Mutating a nanobody against a putative HhH-GPD family protein from Actinoplanes

The surface covered by the nanobody was a patch of helices and adjoining loops, with acidic side chains lying among hydrophobic ones. It belonged to a putative HhH-GPD family protein from Actinoplanes, and the sequence used may be just one domain. Every complex described here was modelled, and every binding outcome is a prediction rather than a measurement.

Target: MTFSLPIPAEANALLDRDPLAVLLGLVLDQQITMEKAFTSPLVLAQRLGHEPTATELADFDPEALLEIFATPPALHRFPKAMATRVQEVCRVIADQYDGDVAALWRDVPTGAELYRRIFALPGFGKQKAQIYVALLGKQAGVAPAGWREAAGGYGEAGAYRSVADIVDDESLAKVREYKKAVKAAAKAAKA

Starting nanobody: QVQLVESGGGLVQAGDSLRLSCAASGLTFSRDGAGWFRQAPGREREFVASIMLSGSTSYGTDSVKGRFAISRDNAKNTMYLQMNSLKPEDTAVYYCAAISTRGGRRGKIYWGQGTQVTVSS

This is the structural model for those sequences.
Amino acid sequence: MTFSLPIPAEANALLDRDPLAVLLGLVLDQQITMEKAFTSPLVLAQRLGHEPTATELADFDPEALLEIFATPPALHRFPKAMATRVQEVCRVIADQYDGDVAALWRDVPTGAELYRRIFALPGFGKQKAQIYVALLGKQAGVAPAGWREAAGGYGEAGAYRSVADIVDDESLAKVREYKKAVKAAAKAAKA
Amino acid sequence: QVQLVESGGGLVQAGDSLRLSCAASGLTFSRDGAGWFRQAPGREREFVASIMLSGSTSYGTDSVKGRFAISRDNAKNTMYLQMNSLKPEDTAVYYCAAISTRGGRRGKIYWGQGTQVTVSS
Repeated sequence: MTFSLPIPAEANALLDRDPLAVLLGLVLDQQITMEKAFTSPLVLAQRLGHEPTATELADFDPEALLEIFATPPALHRFPKAMATRVQEVCRVIADQYDGDVAALWRDVPTGAELYRRIFALPGFGKQKAQIYVALLGKQAGVAPAGWREAAGGYGEAGAYRSVADIVDDESLAKVREYKKAVKAAAKAAKA
Repeated sequence: QVQLVESGGGLVQAGDSLRLSCAASGLTFSRDGAGWFRQAPGREREFVASIMLSGSTSYGTDSVKGRFAISRDNAKNTMYLQMNSLKPEDTAVYYCAAISTRGGRRGKIYWGQGTQVTVSS
């Protein structure tokens, strides 16, 4: 993977080499900035003193993990809920994928099956699952048959809709404009 | 029995330096995560610094970075926080913490009793 988010270089480097860090960034990418969500996996590793495995996080003492998430500067705006969700997701990876996040896409026959596996993860709704499929296809070369269709609008070539499309400052700006427009449209629809 | 014992705190003037020490028994800093936290009166405890097994260090805020330096001595099983150019806002109880991810059990965090640092202007 090649990440060029507006975050410290060390945080981008972790995302490039560690599928678990990417998965955790996607879990945390709600109700905080994308920059914070994708930096927090590095901060978690720094607080643990090493880069964790999914099995380690799944088995971690929940109260101790909450302490790590919640101690200022906190890893998320809602540290208890997010620490719990991280453990729930990591439990699925540990139990169903032998602790290996890359097993989600290893030998997967179609984009539809990849989407189905991701959608089954705790806290992954349609949008987040489509974004993860798009990220894997666009930046990781994980392109099973039909992956662009399975990612919906996020799979579209040349689009600027999600973290999957961020490769420089220009693409970041375009993605931010898209997200702002979507948020404004959603707010207008509720009115 | 994990024990973490901080020392080296005290009353100093702004601009002074202090070196905090944390001696550990029941775990080793060469194998377990380690760091420093602090709590000022009326505030919640906050992260100050950590050192990874690789020797890589991190700091909680830009105001701490460049003034504070975390290190460890694996032979003495002791972690240090060198605090330079101290400011009144650094006044707090400083806690040593160890994060154990080893053993046949859950990962846990262990706390020392704390050492008071007071910086007068």

Numbering runs sequentially along each chain, with no antibody scheme. At the start, CDR2 lay along target residues Q46 to H50, CDR3 reached L48, E56, D59 to D61, A64 and E67, and the framework met R47, E67, T71 and P72. Each mutant was made from the best design so far, called the working design, and mutations always refer to the nanobody.

1. With S58I/I99R in place, the target was predicted to be engaged far worse than by the working design. S58 in CDR2 had rested on target Q46, and I99 in CDR3 on target L48 and F60. The mutant had no reliable pose. A long, charged arginine seemed ill suited to that hydrophobic pair, but the bulkier residue at 58 may also have contributed.

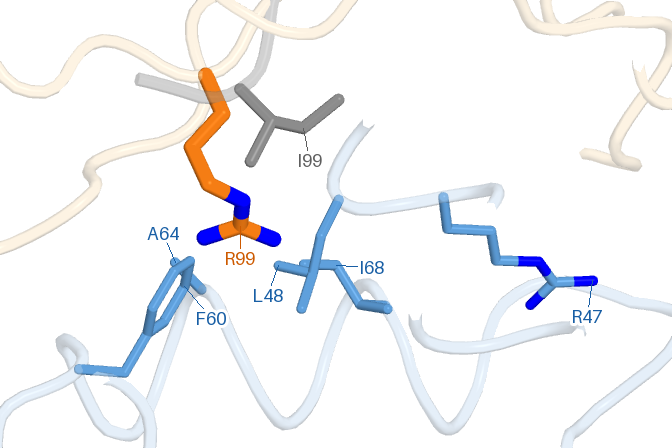
I99R, with the mutant laid onto the earlier pose, shows the old side chain in gray, the new one in orange and target R47, L48, F60, A64 and I68 in blue. The close-ups each come from a single predicted structure, whose polar contacts are dashed; the discussion ignores those that don't recur across predictions.

2. Of the working design and the T101S mutant, the better predicted binder was the mutant. The CDR3 threonine had simply leaned on target E56. Serine kept that contact, hydrogen-bonded to E56 and also touched target F60. Removing the methyl group probably let the hydroxyl settle closer to the carboxylate. T101S was carried forward.

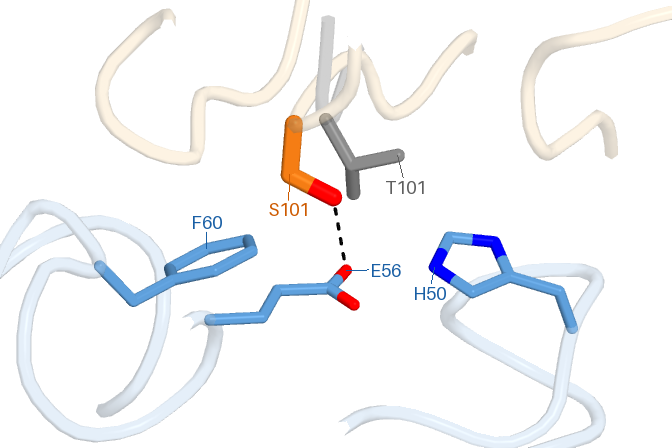
T101S is shown with target H50, E56 and F60.

3. The verdict on S58A/K108L was improved predicted binding. Alanine sat against target Q46 as serine had. In CDR3, K108 had only grazed target F60 and A64, whereas leucine lay against D61, and neighbouring R106 lost its contact with target F60. The leucine contact may have helped, but the two mutations could not be separated. Both joined the working design.

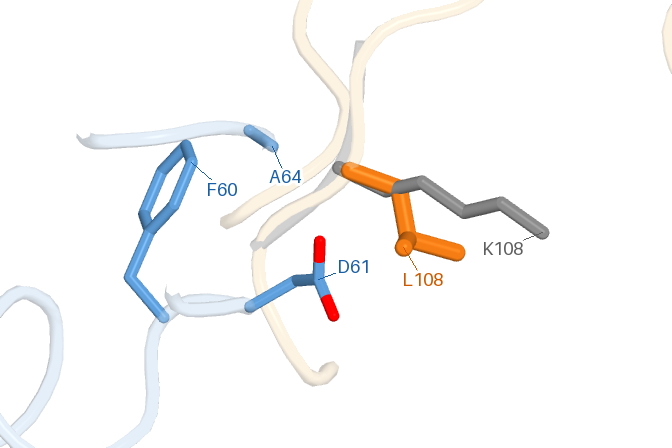
K108L is shown beside target F60, D61 and A64.

4. Judged against the working design, the G33R/S101T/R102Y/L108E mutant had a far looser predicted hold. No dependable pose emerged. G33 in CDR1 had skimmed target L48 and G49, S101 had bonded to E56, R102 had rested on H50, and L108 on D61. Arginine may have lacked room at 33, and glutamate at 108 could have repelled target D61, though neither was tested alone.

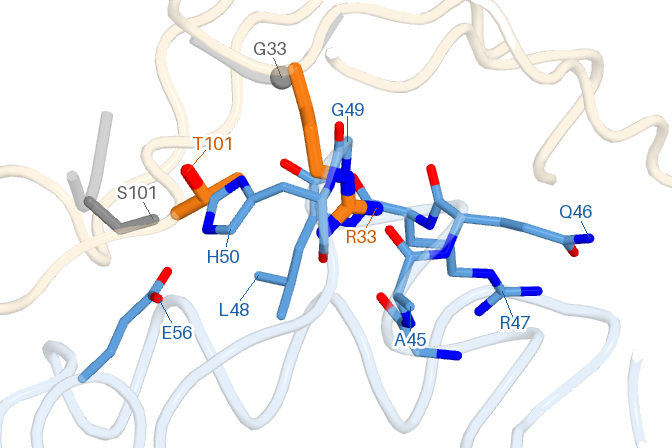
G33R and S101T, with the mutant laid onto the earlier pose, are shown with target L44 through H50 and E56.

5. With A58T in place, the model had the target engaged worse than by the working design. Threonine preserved alanine's contact with target Q46 and even added a hydrogen bond to it, so the contacts did not explain the loss. A branched side chain may have been awkward here, which would also fit the isoleucine of mutant 1. Alanine stayed.

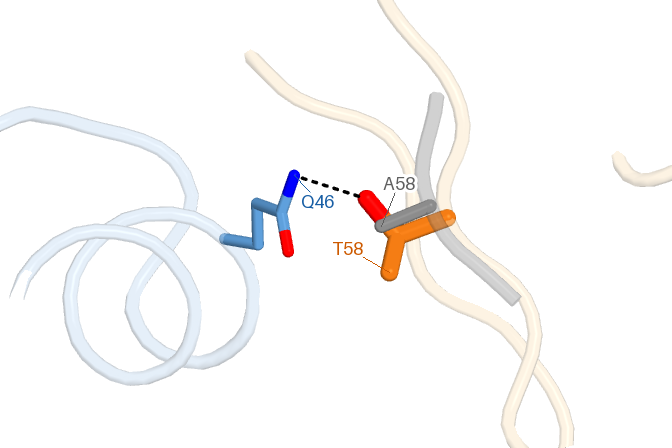
A58T is shown next to target Q46.

6. Between the working design and the G107S mutant, the better predicted binder by far was the working design. G107 in CDR3 had made a backbone-to-backbone hydrogen bond with target D61, and with serine the complex could not be placed with confidence. Glycine allows close approaches and backbone angles that other residues resist, and this bond probably depended on one or the other.

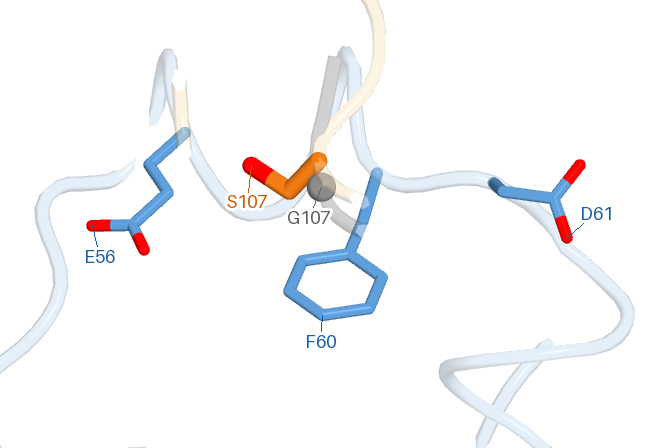
G107S is shown with target E56, F60 and D61.

7. For R31T/D32N/A34S/S100R, the computed result was improved binding. None of these positions, three in CDR1 and one in CDR3, touched the target steadily before or after, so contacts offered no explanation. An indirect effect on loop shape or charge was possible, with no single mutation to credit. All four were carried forward.

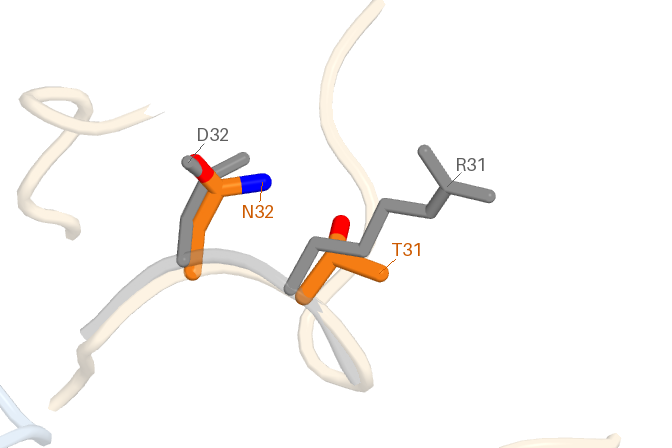
R31T and D32N are shown, with no target residue close enough to be drawn.

8. Set against the working design, the S50P/I51F/S101T/L108G mutant was expected to hold the target far more loosely. It yielded no trustworthy pose. In CDR2, S50 had hydrogen-bonded to the backbone of target Q46, and I51 had brushed G49. Proline removed that hydroxyl, while the CDR3 mutations undid the serine at target E56 and the leucine at D61. Any of the four might have contributed.

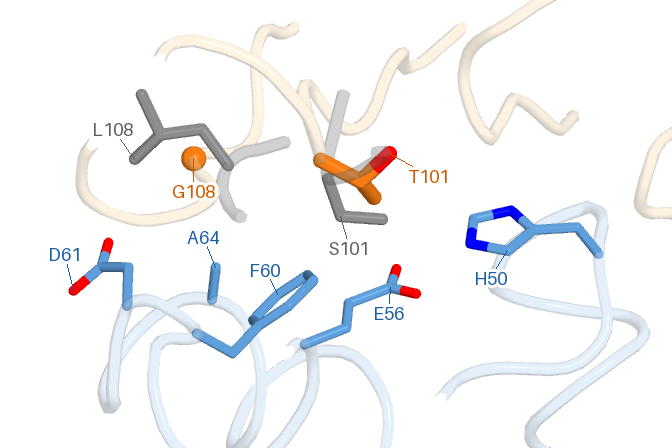
S101T and L108G are shown with target H50, E56, F60, D61 and A64.

9. With R106K/I109V in CDR3, predicted engagement of the target was worse than with the working design. Lysine retained arginine's salt bridge and contact with target D61. I109 had spanned target A64, E67 and I68, but the shorter valine reached only I68. That lost packing was the likelier cause, although the lysine could not be cleared.

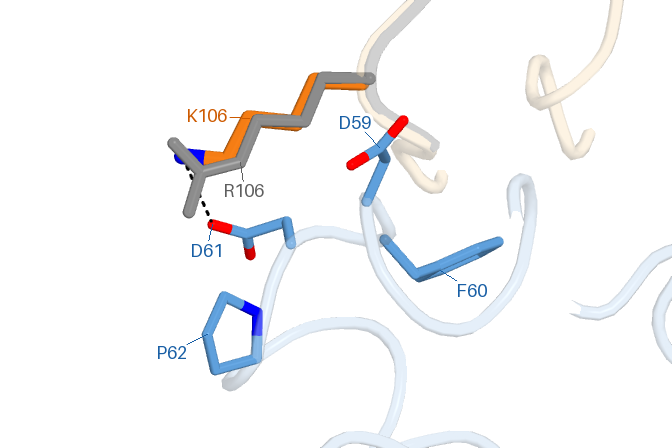
R106K is shown beside target D59, F60, D61 and P62.

10. Of the I99P mutant and the working design, the latter was predicted to be much the better binder. Isoleucine had bridged target L48 and F60, while proline touched only L48, and nanobody I109 also came away from target E67. The ring probably lacked the reach, and it may have distorted the base of CDR3.

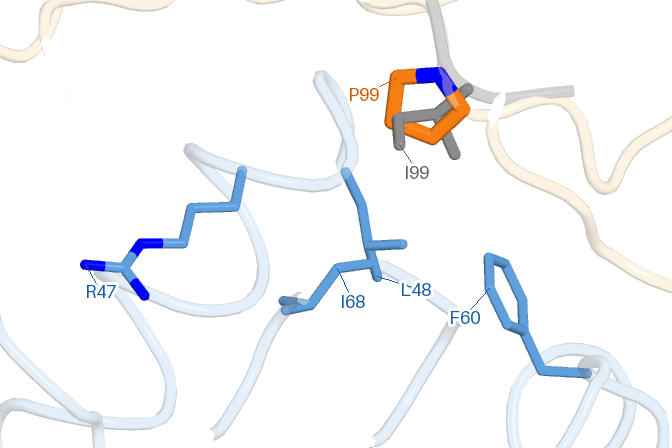
I99P is shown with target R47, L48, F60 and I68.

11. The verdict on I99M was far poorer predicted binding. Methionine likewise kept target L48 and lost F60, and framework E44 lost touch with target P72. Since methionine is both long and hydrophobic, neither property was apparently enough. Taken with the arginine and proline mutants, this suggested that isoleucine's branched shape was what fitted the site.

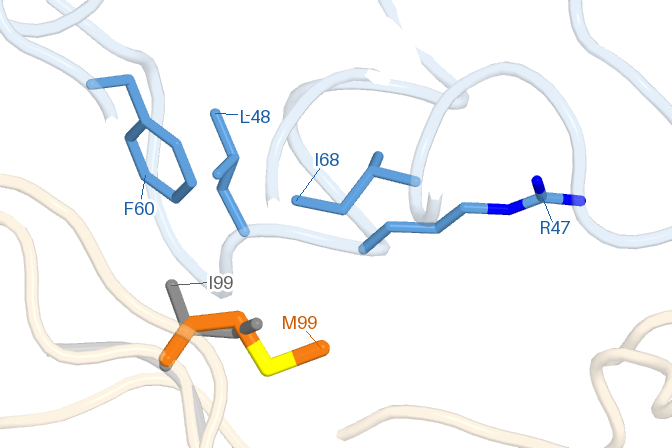
I99M is shown with target R47, L48, F60 and I68.

12. Compared with the working design, the I51A/S101K/R102Y/R106Y mutant had a far looser modelled hold. Positions 51, 101 and 102 no longer made steady contact, giving up target G49, E56 with F60, and H50 respectively. Y106 merely skimmed target D59 to D61, without the salt bridge, and nanobody I109 left target E67. Even lysine found no pairing with target E56, which hinted that position 101 needed a short side chain, though the blame could not be divided.

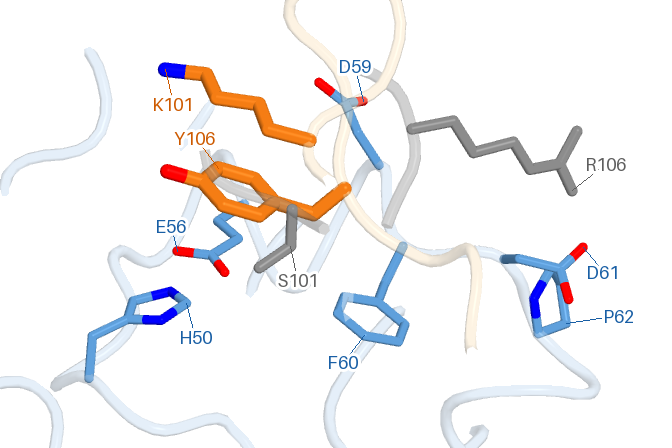
R106Y and S101K are shown with target H50, E56 and D59 through P62.

13. With M52L/L53R in CDR2, the target was expected to be engaged far worse than by the working design. M52 had stretched across target A45, Q46, G49 and H50, whereas leucine covered only Q46 and G49. R53 kept the backbone hydrogen bond to target G49 and the contact with H50. The visible loss thus lay at 52, perhaps for want of methionine's flexible reach, but the arginine may have cost something too.

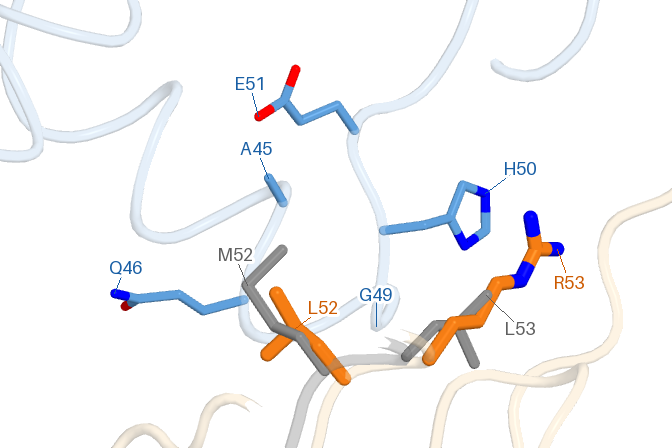
M52L and L53R are shown against target A45, Q46, G49, H50 and E51.

14. Between the G33I/S50T/L53D/S101Y mutant and the working design, the prediction strongly favored the working design. No credible pose was found. Larger side chains had replaced G33 near target L48 and G49, S50 at the Q46 backbone and S101 at E56, while a charge had replaced L53 against target H50. Crowding was a plausible cause, but it could not be pinned to one position.

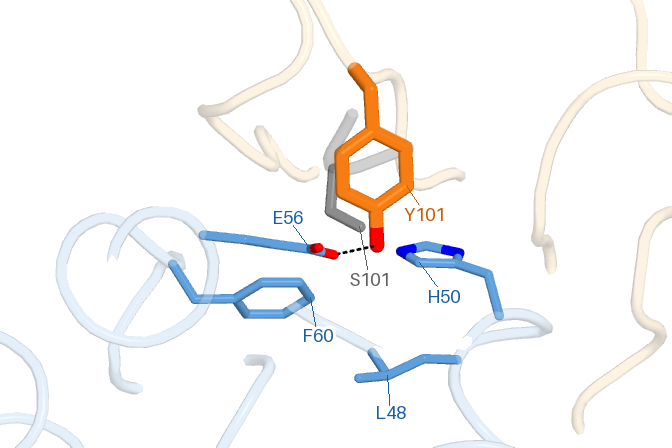
S101Y is shown with target L48, H50, E56 and F60.

15. For S56D/G107S, the computed result was far poorer binding. Again the pose was unresolved. S56 in CDR2 had lain at the edge of target E10, where aspartate would bring like charges together. However, G107S alone had already unsettled the complex, presumably by disturbing the backbone bond to target D61, so little could be learned about S56D.

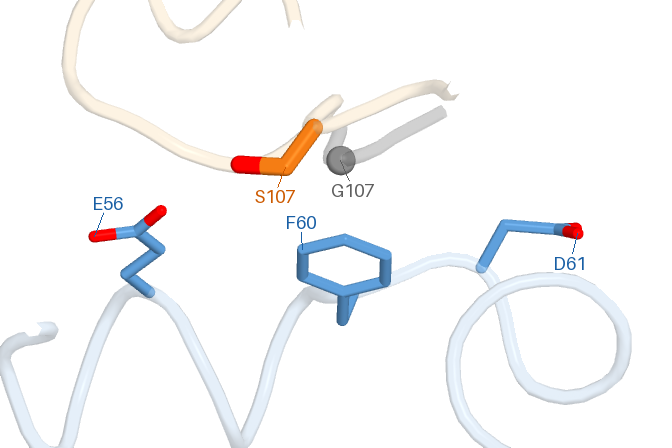
G107S is shown beside target E56, F60 and D61.

16. Judged against the working design, the L53H mutant's predicted hold was looser. Histidine preserved both the backbone bond to target G49 and the contact with H50, but adjacent M52 slipped off target A45. A more polar residue may have seated CDR2 less well, in keeping with the arginine and aspartate tried here in combinations.

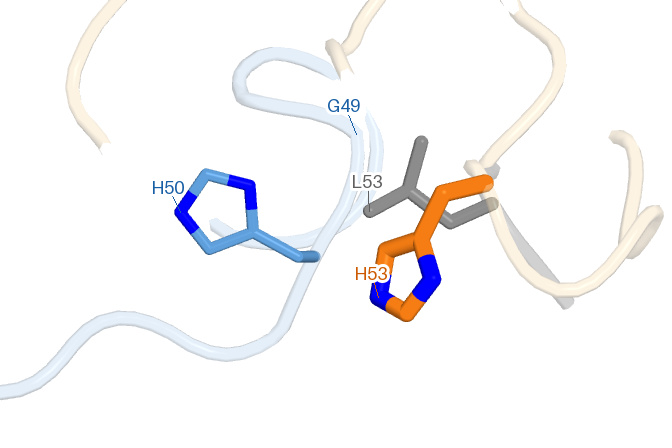
L53H is shown with target G49 and H50.

17. With S50Y in place, the target was predicted to be engaged far worse than by the working design. Tyrosine traded serine's bond to the target Q46 backbone for one to the R47 backbone and lay against both residues, while nanobody S101 gained a hydrogen bond to target H50. Yet nanobody E46, F47 and M52 lost their packing against target P72, R47 and A45, respectively. The large ring probably wedged this part of the interface apart.

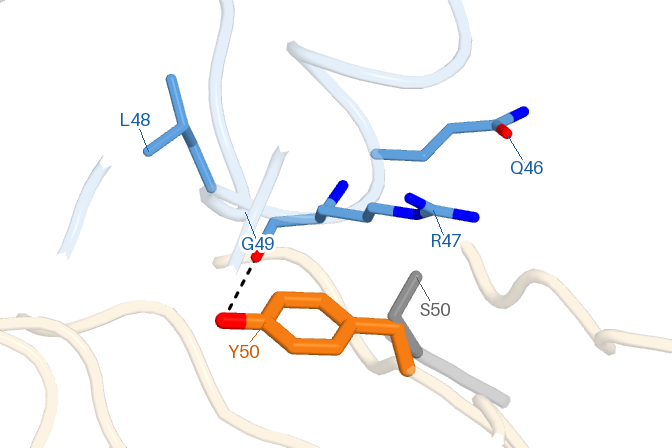
S50Y is shown against target Q46, R47, L48 and G49.

The best design overall was mutant 7, carrying R31T/D32N/A34S/S58A/S100R/T101S/K108L. It had a confidently modelled interface and was predicted to bind far better than the starting nanobody.

Final nanobody: QVQLVESGGGLVQAGDSLRLSCAASGLTFSTNGSGWFRQAPGREREFVASIMLSGSTAYGTDSVKGRFAISRDNAKNTMYLQMNSLKPEDTAVYYCAAIRSRGGRRGLIYWGQGTQVTVSS

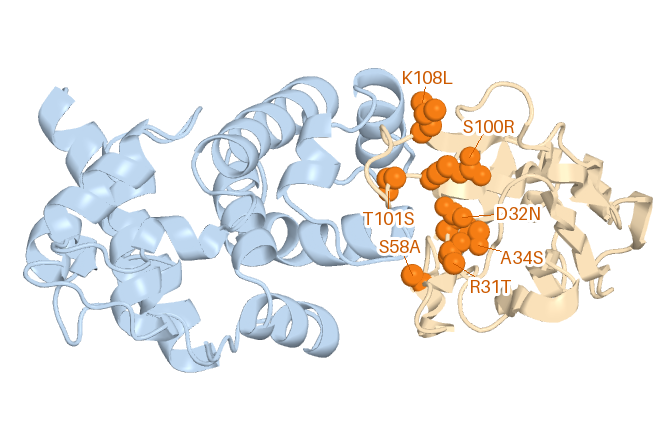
The whole final complex is shown with the target in pale blue, the nanobody in pale orange and side chains that differ from the start as orange spheres.

For this target, the predictions favored isoleucine at nanobody position 99 against target L48 and F60, serine at 101 bonding to E56, and glycine at 107 on the D61 backbone. Less directly, they supported a positive residue at 106 and leucine at 108 beside target D61, with isoleucine at 109 across A64, E67 and I68. In CDR2 they favored serine at 50 and a small, unbranched residue at 58 by target Q46, methionine at 52 spanning A45 to H50, and leucine at 53 by G49 and H50. The unmutated framework completed the interface, with F37, E44, E46 and F47 on the target's T71–P72 loop, W111 against target E67 and R45 in a salt bridge to it. The predictions argued against bulk at 50, branching at 58, polar replacements at 53 and the substitutions tried at 99 and 107, and they gave no reason to accept a new hydrogen bond at the expense of a close fit.